# Design review of an antibody Fv against a Rhizopus AD domain-containing protein

Target, an AD domain-containing protein from Rhizopus (possibly a single domain of it): MSLDQYSFQDIVSLIGCYTNISTDDDKEYNGYLYTIDPQTSHVVLYDNHHLQVIFHSTIKTIHFDRQRQLDSVELDNAVVKHDTTANLEQTCRELIKYFEMNRIPTEYKEPYIHLLGSARVEPPYVATSVVAENSLVRKRVRDLVMEFYLKKKEK

Starting Fv, numbered sequentially along each chain: VH: EVQLLESGGGVVQPGGSLRLSCAASGFTIRKVVMNWVRQAPGRGLEWVSAIIHVGNYAYYADSVKGRFTISRDNSKNTLYLQMNSLRAEDTAVYYCAKLGGTRDSSGKWKESNYWGQGTLVTVSS VL: DIVMTQSPLSLPVTPGEPASISCRSSQSRVDLDGYNWVDWYLQKPGQSPQLLIYLVSNRASGVPDRFSGSGSGTDFTLKISRVEAEDVGVYYCMQTSQPPFTFGQGTRLEIK

The predicted pose of the binder on its target:
């Protein structure tokens, strides 16, 4: 069924439904309907990890499962909780890899990244989250964290 | 008892800004689509904006698009309308409204329609 | 945009007589379950609008049974079987099938 055949009341009633989308290149997307963008008509799905945007013009078919629906509060809570956790976990993993590429002995003991036996980086894993008693070690680790974010932005 | 109470109306010069508030009680705006509707003196009703119950997604009438912003604060159960670049034709009583219906547990539509008393916005030199 | 066109715009009525108000939409839009999202409102002098009929034909709570709604496709009608003095005001049809949501121009019902 074409997306253009759904009324506003349909779309509102389908928010939170598990949704399957097939696109013109035969890719499939599955997730809970978060919204349809009012300006572009692009479809926003929450899969188990991220909000995905599917361009309206590429949609060949769309199917909503009305028997598998999160309410709006459950949906927003799942999106906020999951995205926050996934972002921190991904950042933590990338930062650990960055320390290892710079040949710094690193041990992860949740939620802390331990370095050199004498320093650690705490959530949210930013330069001001570095804890060390030795000021030279603290500065070195802070500089690495800042460098990590500068290089991450370039990619 | 459901109540919608608008506030923040007043007199403002063309090009000015004003923020309207709508305090809701007796239901949770978090779970529903909320609307602003206006009525110029002696004229008919005109829908202005709606905000859907997930995220910050909103719809606007063409006459206000780019100048008005609908928002809500779910912790205060309050709807807002930020009005910028006001024009004389924006002079109206502004109503906060819950429109449409909701389904009961048996799948029947029941009414779910509430209006505030309105707040007057006057844009004049 | 869906335009809602009401007829007549002025409706003088003798008390006790029937009244009928027409509303035509520029497009037909139904939801997946076949519902038309067309509502009728009455605005009495000095008051906020009040819902009379929702989804074409359902009376809102507290609305007398002398009010009825009907229609399908693009043509919708509000009927008052016996007009009373308290029915004076402006009647609006409204669609909420597609933004921008739109009202008819209004029908002013007056007692002759």
């Amino acid at each position: 069924m074409s997306l253009d055949q759904y009324s506003f009341q349909d779309i509102v009633s389908l928010i939170g439904c598990y949704t399957n989308i097939s696109t013109d290149d035969d890719k499939e997307y599955n997730g809970y309907l978060y919204t349809i963008d009012p300006q572009t008509s692009h479809v926003v799905l929450y899969d188990n990890h991220h909000l995905q945007v599917i361009f309206h013009s590429t949609i060949k078919t769309i199917h909503f499962d009305r028997q598998r629906q999160l309410d709006s509060v459950e949906l927003d809570n799942a999106v906020v909780k999951h995205d926050t956790t996934a972002n921190l976990e991904q950042t933590c993993r990338e930062l650990i890899k960055y320390f290892e590429m710079n040949r710094i002995p690193t041990e992860y003991k949740e939620p802390y990244i331990h370095l050199l036996g004498s320093a650690r980086v705490e959530p949210p894993y930013v330069a001001t989250s570095v804890v060390a008693e030795n000021s030279l070690v603290r500065k070195r680790v802070r500089d690495l964290v800042m460098e990590f974010y500068l290089k991450k932005k370039e990619k | 008892e459901v109540q919608l109470l608008e506030s923040g109306g007043g007199v403002v010069q063309p090009g000015g800004s004003l923020r309207l508030s709508c305090a809701a009680s007796g239901f949770t705006i978090r779970k529903v689509v909320m609307n602003w509707v206006r009525q110029a003196p002696g004229r008919g009703l005109e829908w202005v904006s709606a905000i859907i119950h997930v995220g910050n997604y909103a719809y606007y009438a063409d006459s206000v698009k780019g100048r008005f912003t609908i928002s809500r604060d779910n912790s205060k159960n309050t709807l807002y309308l930020q009005m910028n670049s006001l024009r004389a034709e924006d002079t109206a009583v502004y109503y906060c409204a819950k429109l449409g219906g909701t389904r009961d547990s048996s799948g029947k539509w029941k009414e779910s329609n509430y209006w505030g008393q309105g707040t007057l916005v006057t844009v004049s030199s | 945009d869906i335009v809602m066109t009401q007829s007549p715009l002025s409706l003088p009525v003798t008390p006790g007589e029937p009244a009928s108000i027409s509303c035509r939409s520029s497009q037909s839009r139904v939801d997946l379950d076949g519902y038309n999202w067309v509502d009728w409102y009455l605005q009495k002098p000095g008051q906020s609008p009040q819902l009379l009929i929702y989804l074409v034909s359902n009376r809102a709570s507290g609305v007398p049974d002398r009010f009825s709604g009907s229609g399908s496709g693009t043509d919708f009608t509000l009927k008052i079987s016996r007009v009373e003095a308290e029915d004076v005001g402006v009647y609006y049809c409204m669609q909420t099938s597609q933004p921008p949501f739109t009202f008819g121009q209004g029908t002013r019902l007056e007692i002759k």

All structures and binding changes described here were predicted by computation, not observed.

## VH Y57W

In CDR-H2, VH Y57 lay against target Y34, T35, D37 and P38. Its replacement with tryptophan was predicted to leave affinity about the same. The larger ring met the same residues, so the extra aromatic surface apparently offered little. The starting design remained the template.

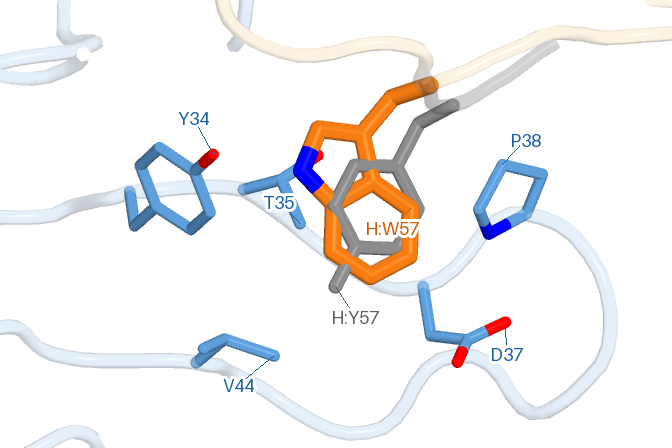
VH Y57W beside target Y34, T35, D37 and P38, with the old side chain gray, the new one orange and the target blue. The close-ups each come from a single predicted structure, whose polar contacts are dashed; only those that persist from model to model count as bonds in the text.

## VH V54I

VH V54, in the same loop, touched target I15, Y34 and S72. The calculation favored isoleucine here, and this mutant became the template. VH I54 kept those partners and also reached target L75 and D76. Its extra carbon probably filled out a largely hydrophobic patch that valine only partly covered.

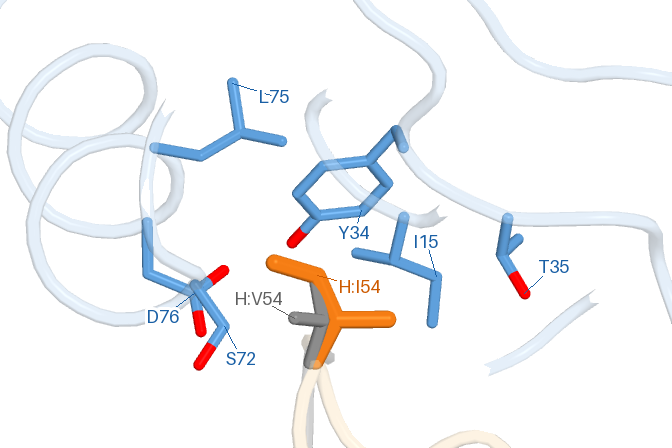
VH V54I among target I15, Y34, S72, L75 and D76, with the old binder laid onto the new pose.

## VH Y59N and VL F101S

VH Y59 in CDR-H2 contacted target F8 and P38, while VL F101 in CDR-L3 also met F8. Exchanging both rings for small polar side chains was predicted to destabilize the complex severely, and the mutant was dropped. No reliable pose emerged, so its contacts could not be read. Loss of the aromatic cover around target F8 was a plausible cause, though neither replacement was tested alone.

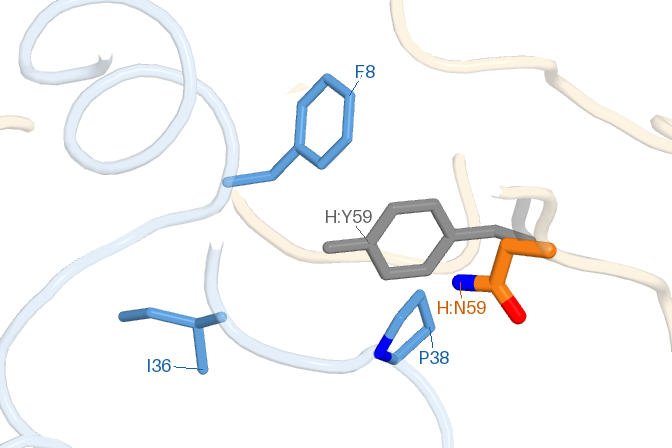
VH Y59N near target F8, I36 and P38, with the mutant laid onto the template's pose.

## VH I52N, H53Y and Y57I

Within CDR-H2, VH I52 touched target F8, and VH Y57 covered target Y34, T35 and P38. VH H53 rested on target V12 and S72, hydrogen-bonding to the latter through its backbone.

The triple mutant was expected to reduce affinity sharply and was set aside. VH N52 left F8 and only grazed target V12 and I15. VH Y53 traded the S72 hydrogen bond for one to the V12 backbone, and VH I57 lost Y34. Putting a polar amide in place of a hydrophobic partner of F8 may have been costly, but the effects were inseparable.

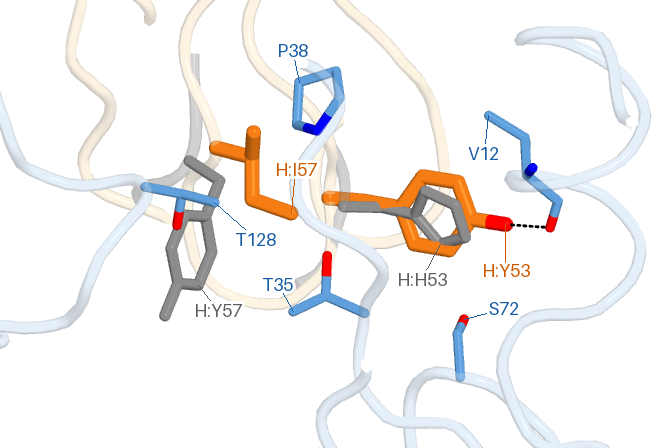
VH Y57I and H53Y near target V12, T35, P38 and S72, with the old binder laid onto the new pose.

## VH H53I, VH I54V and VL T96N

VH H53 contacted target V12 and S72, and VH I54 spanned target I15, Y34, S72, L75 and D76. In CDR-L3, VL T96 hydrogen-bonded to target Q9 through both backbone and side chain.

The calculation disfavored this combination, so the template stood. VH I53 touched I15 and S72 but lost V12 and the S72 hydrogen bond, VH V54 no longer reached L75, and VL N96 kept only the backbone bond. The salt bridge from VL D33 to target R66 also disappeared. Returning to valine probably contributed, given the earlier result at VH 54.

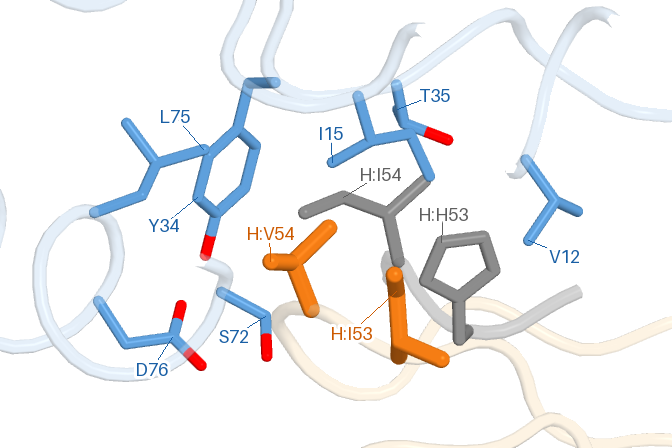
VH I54V and H53I beside target V12, I15, Y34, S72 and L75.

## VL S97T and P99A

Both CDR-L3 residues met target F8, VL S97 through a backbone-to-backbone hydrogen bond and VL P99 by packing. Together, the replacements were predicted to stabilize the complex, and both entered the template.

VL T97 extended the backbone pairing to target Q9, while VL A99 still touched F8. VL L32 gained target L14, and VL T96 lost its side-chain bond to Q9. A β-branched residue and the removal of proline's constraint may together have let the loop settle more closely against the target.

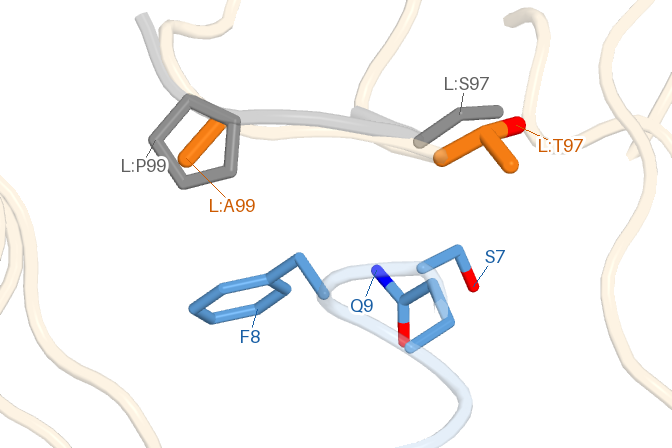
VL S97T and P99A next to target S7, F8 and Q9.

## VH I54L

VH I54 bridged target I15, Y34, S72, L75 and D76. Its isomer leucine was expected to reduce affinity and was not retained. VH L54 lost I15 and S72, VH H53 came away from target V12, and the VH G55 backbone lost its hydrogen bond to D76. Since size was unchanged, the position of the branch probably mattered.

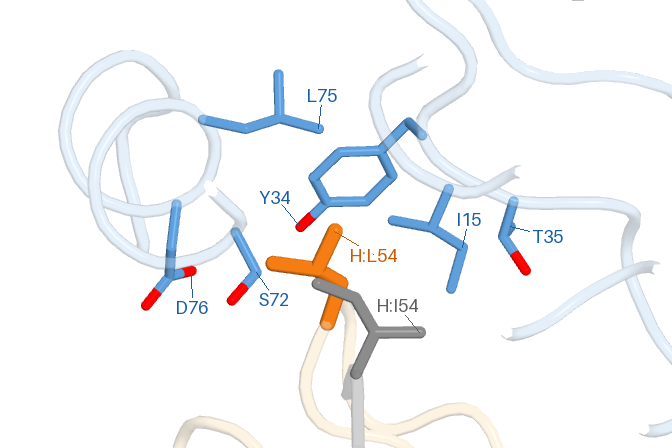
VH I54L among target I15, Y34, S72, L75 and D76.

## VH Y57T, VL L32I and VL T97V

VH Y57 covered target Y34, T35, D37 and P38. In CDR-L1, VL L32 touched target Y6, D10 and L14, with a backbone hydrogen bond to D10. VL T97 paired with the backbone of target F8 and Q9.

This mutant was expected to enhance affinity and became the template. VH T57 hydrogen-bonded to T35 and still touched P38. VL I32 kept D10 and L14 but exchanged Y6 for target R66, and VL V97 preserved the backbone pairing. VH H53 gained target I15, while VL A99 left F8. The new bond to T35 may have helped, although no replacement was isolated. Neither a ring at VH 57 nor a hydroxyl at VL 97 seemed necessary.

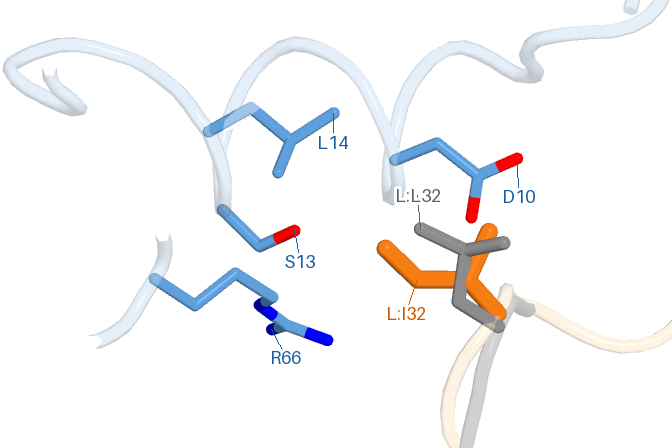
VL L32I beside target D10, S13, L14 and R66, with the old binder laid onto the new pose.

## VH N56S and VL T96M

VH N56 in CDR-H2 had no persistent target contact, and VL T96 now bonded to target Q9 only through its backbone. Predicted affinity barely moved, and the template was kept. VH S56 likewise found no steady partner, while VL M96 retained the backbone bond. Neither side chain appeared to contribute much.

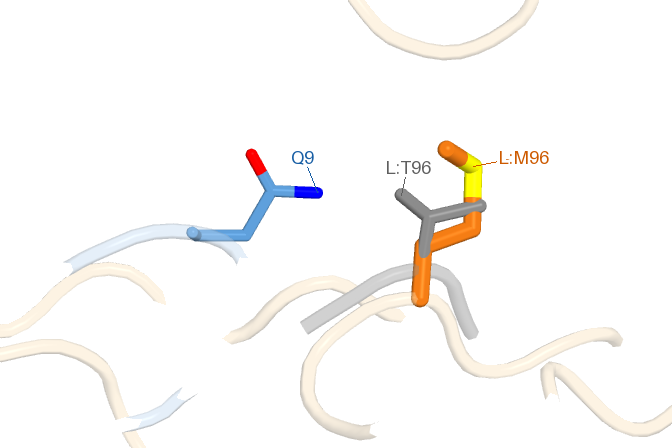
VL T96M next to target Q9.

## VH K31F, VH Y59I and VL V97L

VH K31 in CDR-H1 touched target V73, VH Y59 met target F8 and P38, and VL V97 paired with the backbone of target F8 and Q9.

The calculation strongly disfavored the mutant, which was discarded. VH F31 spread over target S72, V73 and D76, VH I59 kept its partners, and VL L97 added packing against target S7 and Q9. However, the pose shifted, bringing the VH framework to target E133 and S135. VH V33 and H53 lost target V12, and VH R30 lost V73. The reshaped side chains may have gained local contacts at the expense of the overall fit.

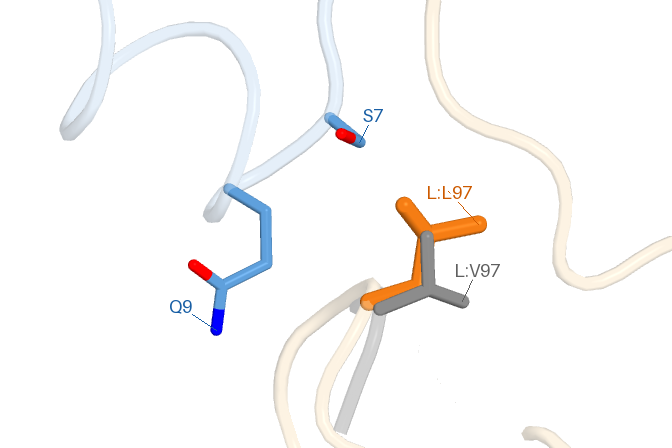
VL V97L alongside target S7 and Q9.

## VH R30K and K31Y

In CDR-H1, VH R30 formed a salt bridge with target D76, hydrogen-bonded to the target S72 backbone and touched target V73, as did VH K31. The paired replacements were predicted to destabilize the complex greatly and were not adopted.

VH K30 kept the salt bridge but lost S72 and V73. VH Y31 contacted both and hydrogen-bonded to D76, yet CDR-H2 loosened: VH H53 lost packing against S72, VH I54 lost target I15, and VH G55 lost its bond to D76. Lysine may have lacked arginine's hydrogen-bonding reach, or the ring may have crowded the neighboring loop.

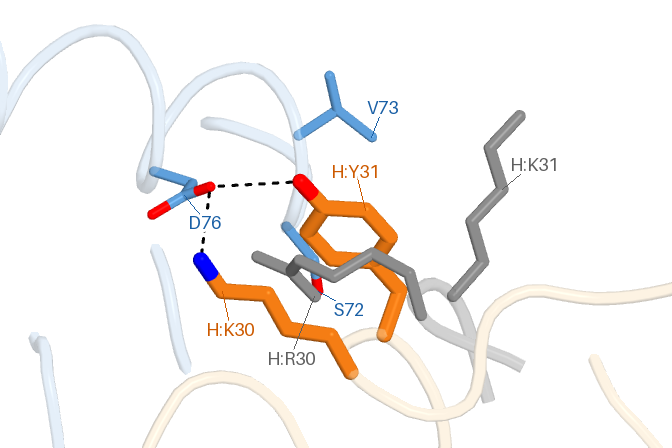
VH K31Y and R30K facing target S72, V73 and D76.

## VL Q98K

VL Q98 in CDR-L3 only brushed target Y6, S7 and F8. With lysine, expected affinity was essentially unchanged, leaving the template in place. VL K98 merely grazed F8 and formed no salt bridge. VL R29 gained hydrogen bonds to the backbone of target D4 and Y6, while VL I32 lost target L14 and VL V97 lost its bond to target Q9. These shifts may have offset one another.

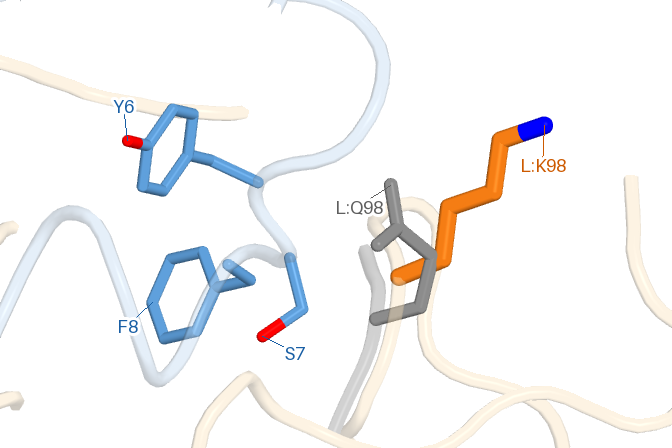
VL Q98K near target Y6, S7 and F8.

## VH I54V

VH I54 still contacted target I15, Y34, S72, L75 and D76. Restoring valine on its own was predicted to destabilize the complex, so isoleucine stayed. The shorter side chain lost L75 and D76, supporting the inference that reaching them underlay isoleucine's advantage over valine.

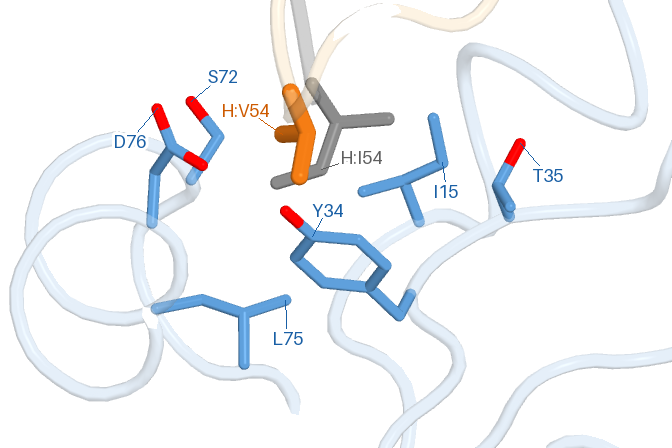
VH I54V beside target I15, Y34, S72, L75 and D76.

## VL T96Y

VL T96 held target Q9 by a backbone hydrogen bond. The calculation was indifferent to tyrosine here, and threonine was kept. VL Y96 made the same bond and nothing more, suggesting that, as with methionine, added bulk found no useful target surface.

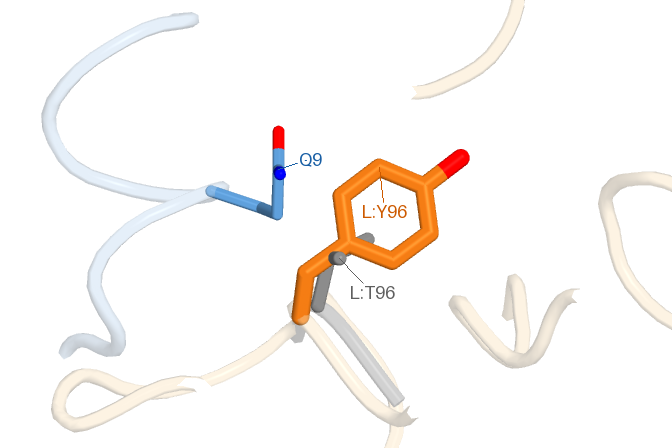
VL T96Y next to target Q9.

## VH Y59P, VL T96R and VL F101V

VH Y59 touched target F8 and P38, VL T96 bonded to target Q9, and VL F101 rested against F8. A large reduction in affinity was expected for this mutant, and it was not carried forward.

VH P59 kept only F8, VL R96 lost the backbone bond, and VL V101 had no lasting target contact. VH H53, I54 and G55 also lost interactions. Thinner packing around F8 was a likely factor, although proline may also have distorted the backbone and arginine may have disturbed CDR-L3.

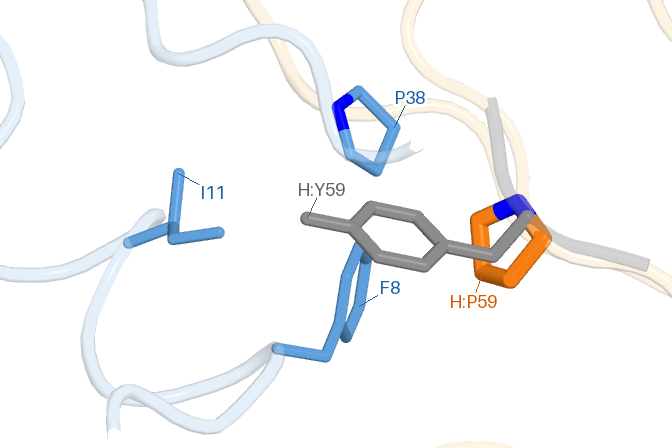
VH Y59P near target F8, I11 and P38.

## The final design and the target's preferences

The best design overall was the template formed by the VH Y57T, VL L32I and VL T97V mutant: VH: EVQLLESGGGVVQPGGSLRLSCAASGFTIRKVVMNWVRQAPGRGLEWVSAIIHIGNTAYYADSVKGRFTISRDNSKNTLYLQMNSLRAEDTAVYYCAKLGGTRDSSGKWKESNYWGQGTLVTVSS VL: DIVMTQSPLSLPVTPGEPASISCRSSQSRVDIDGYNWVDWYLQKPGQSPQLLIYLVSNRASGVPDRFSGSGSGTDFTLKISRVEAEDVGVYYCMQTVQAPFTFGQGTRLEIK

Relative to the start, it carried VH V54I and Y57T with VL L32I, S97V and P99A. It was predicted to bind far more strongly, with a confidently modelled interface.

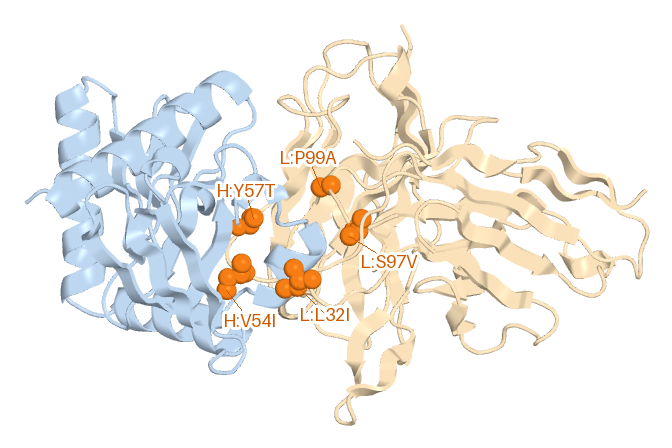
The final complex, with the target pale blue, the binder pale orange and side chains that differ from the start as orange spheres.

The predictions favored a hydrophobic enclosure for target F8, supplied by VH V33, I52 and Y59 and VL F101. Every mutant that replaced VH I52, VH Y59 or VL F101 fared much worse, though always alongside other replacements. The clearest single preference was for isoleucine over valine or leucine at VH 54, spanning target I15, Y34, S72, L75 and D76.

Around that core, the favored design used VH R30, H53 and G55 to hold target S72 and D76, a small hydroxyl at VH 57 for target T35, and an acid at VL 33 for target R66. VL I32, T96 and V97 made backbone hydrogen bonds along target F8 to D10, with β-branched side chains suiting VL 32 and 97. VH 56, VL 96 and VL 98 tolerated some replacements without predicted gain. The calculations argued against small or polar residues in place of those enclosing target F8 and, less cleanly, against aromatic bulk at VH 31, where extra contacts came with a looser fit nearby.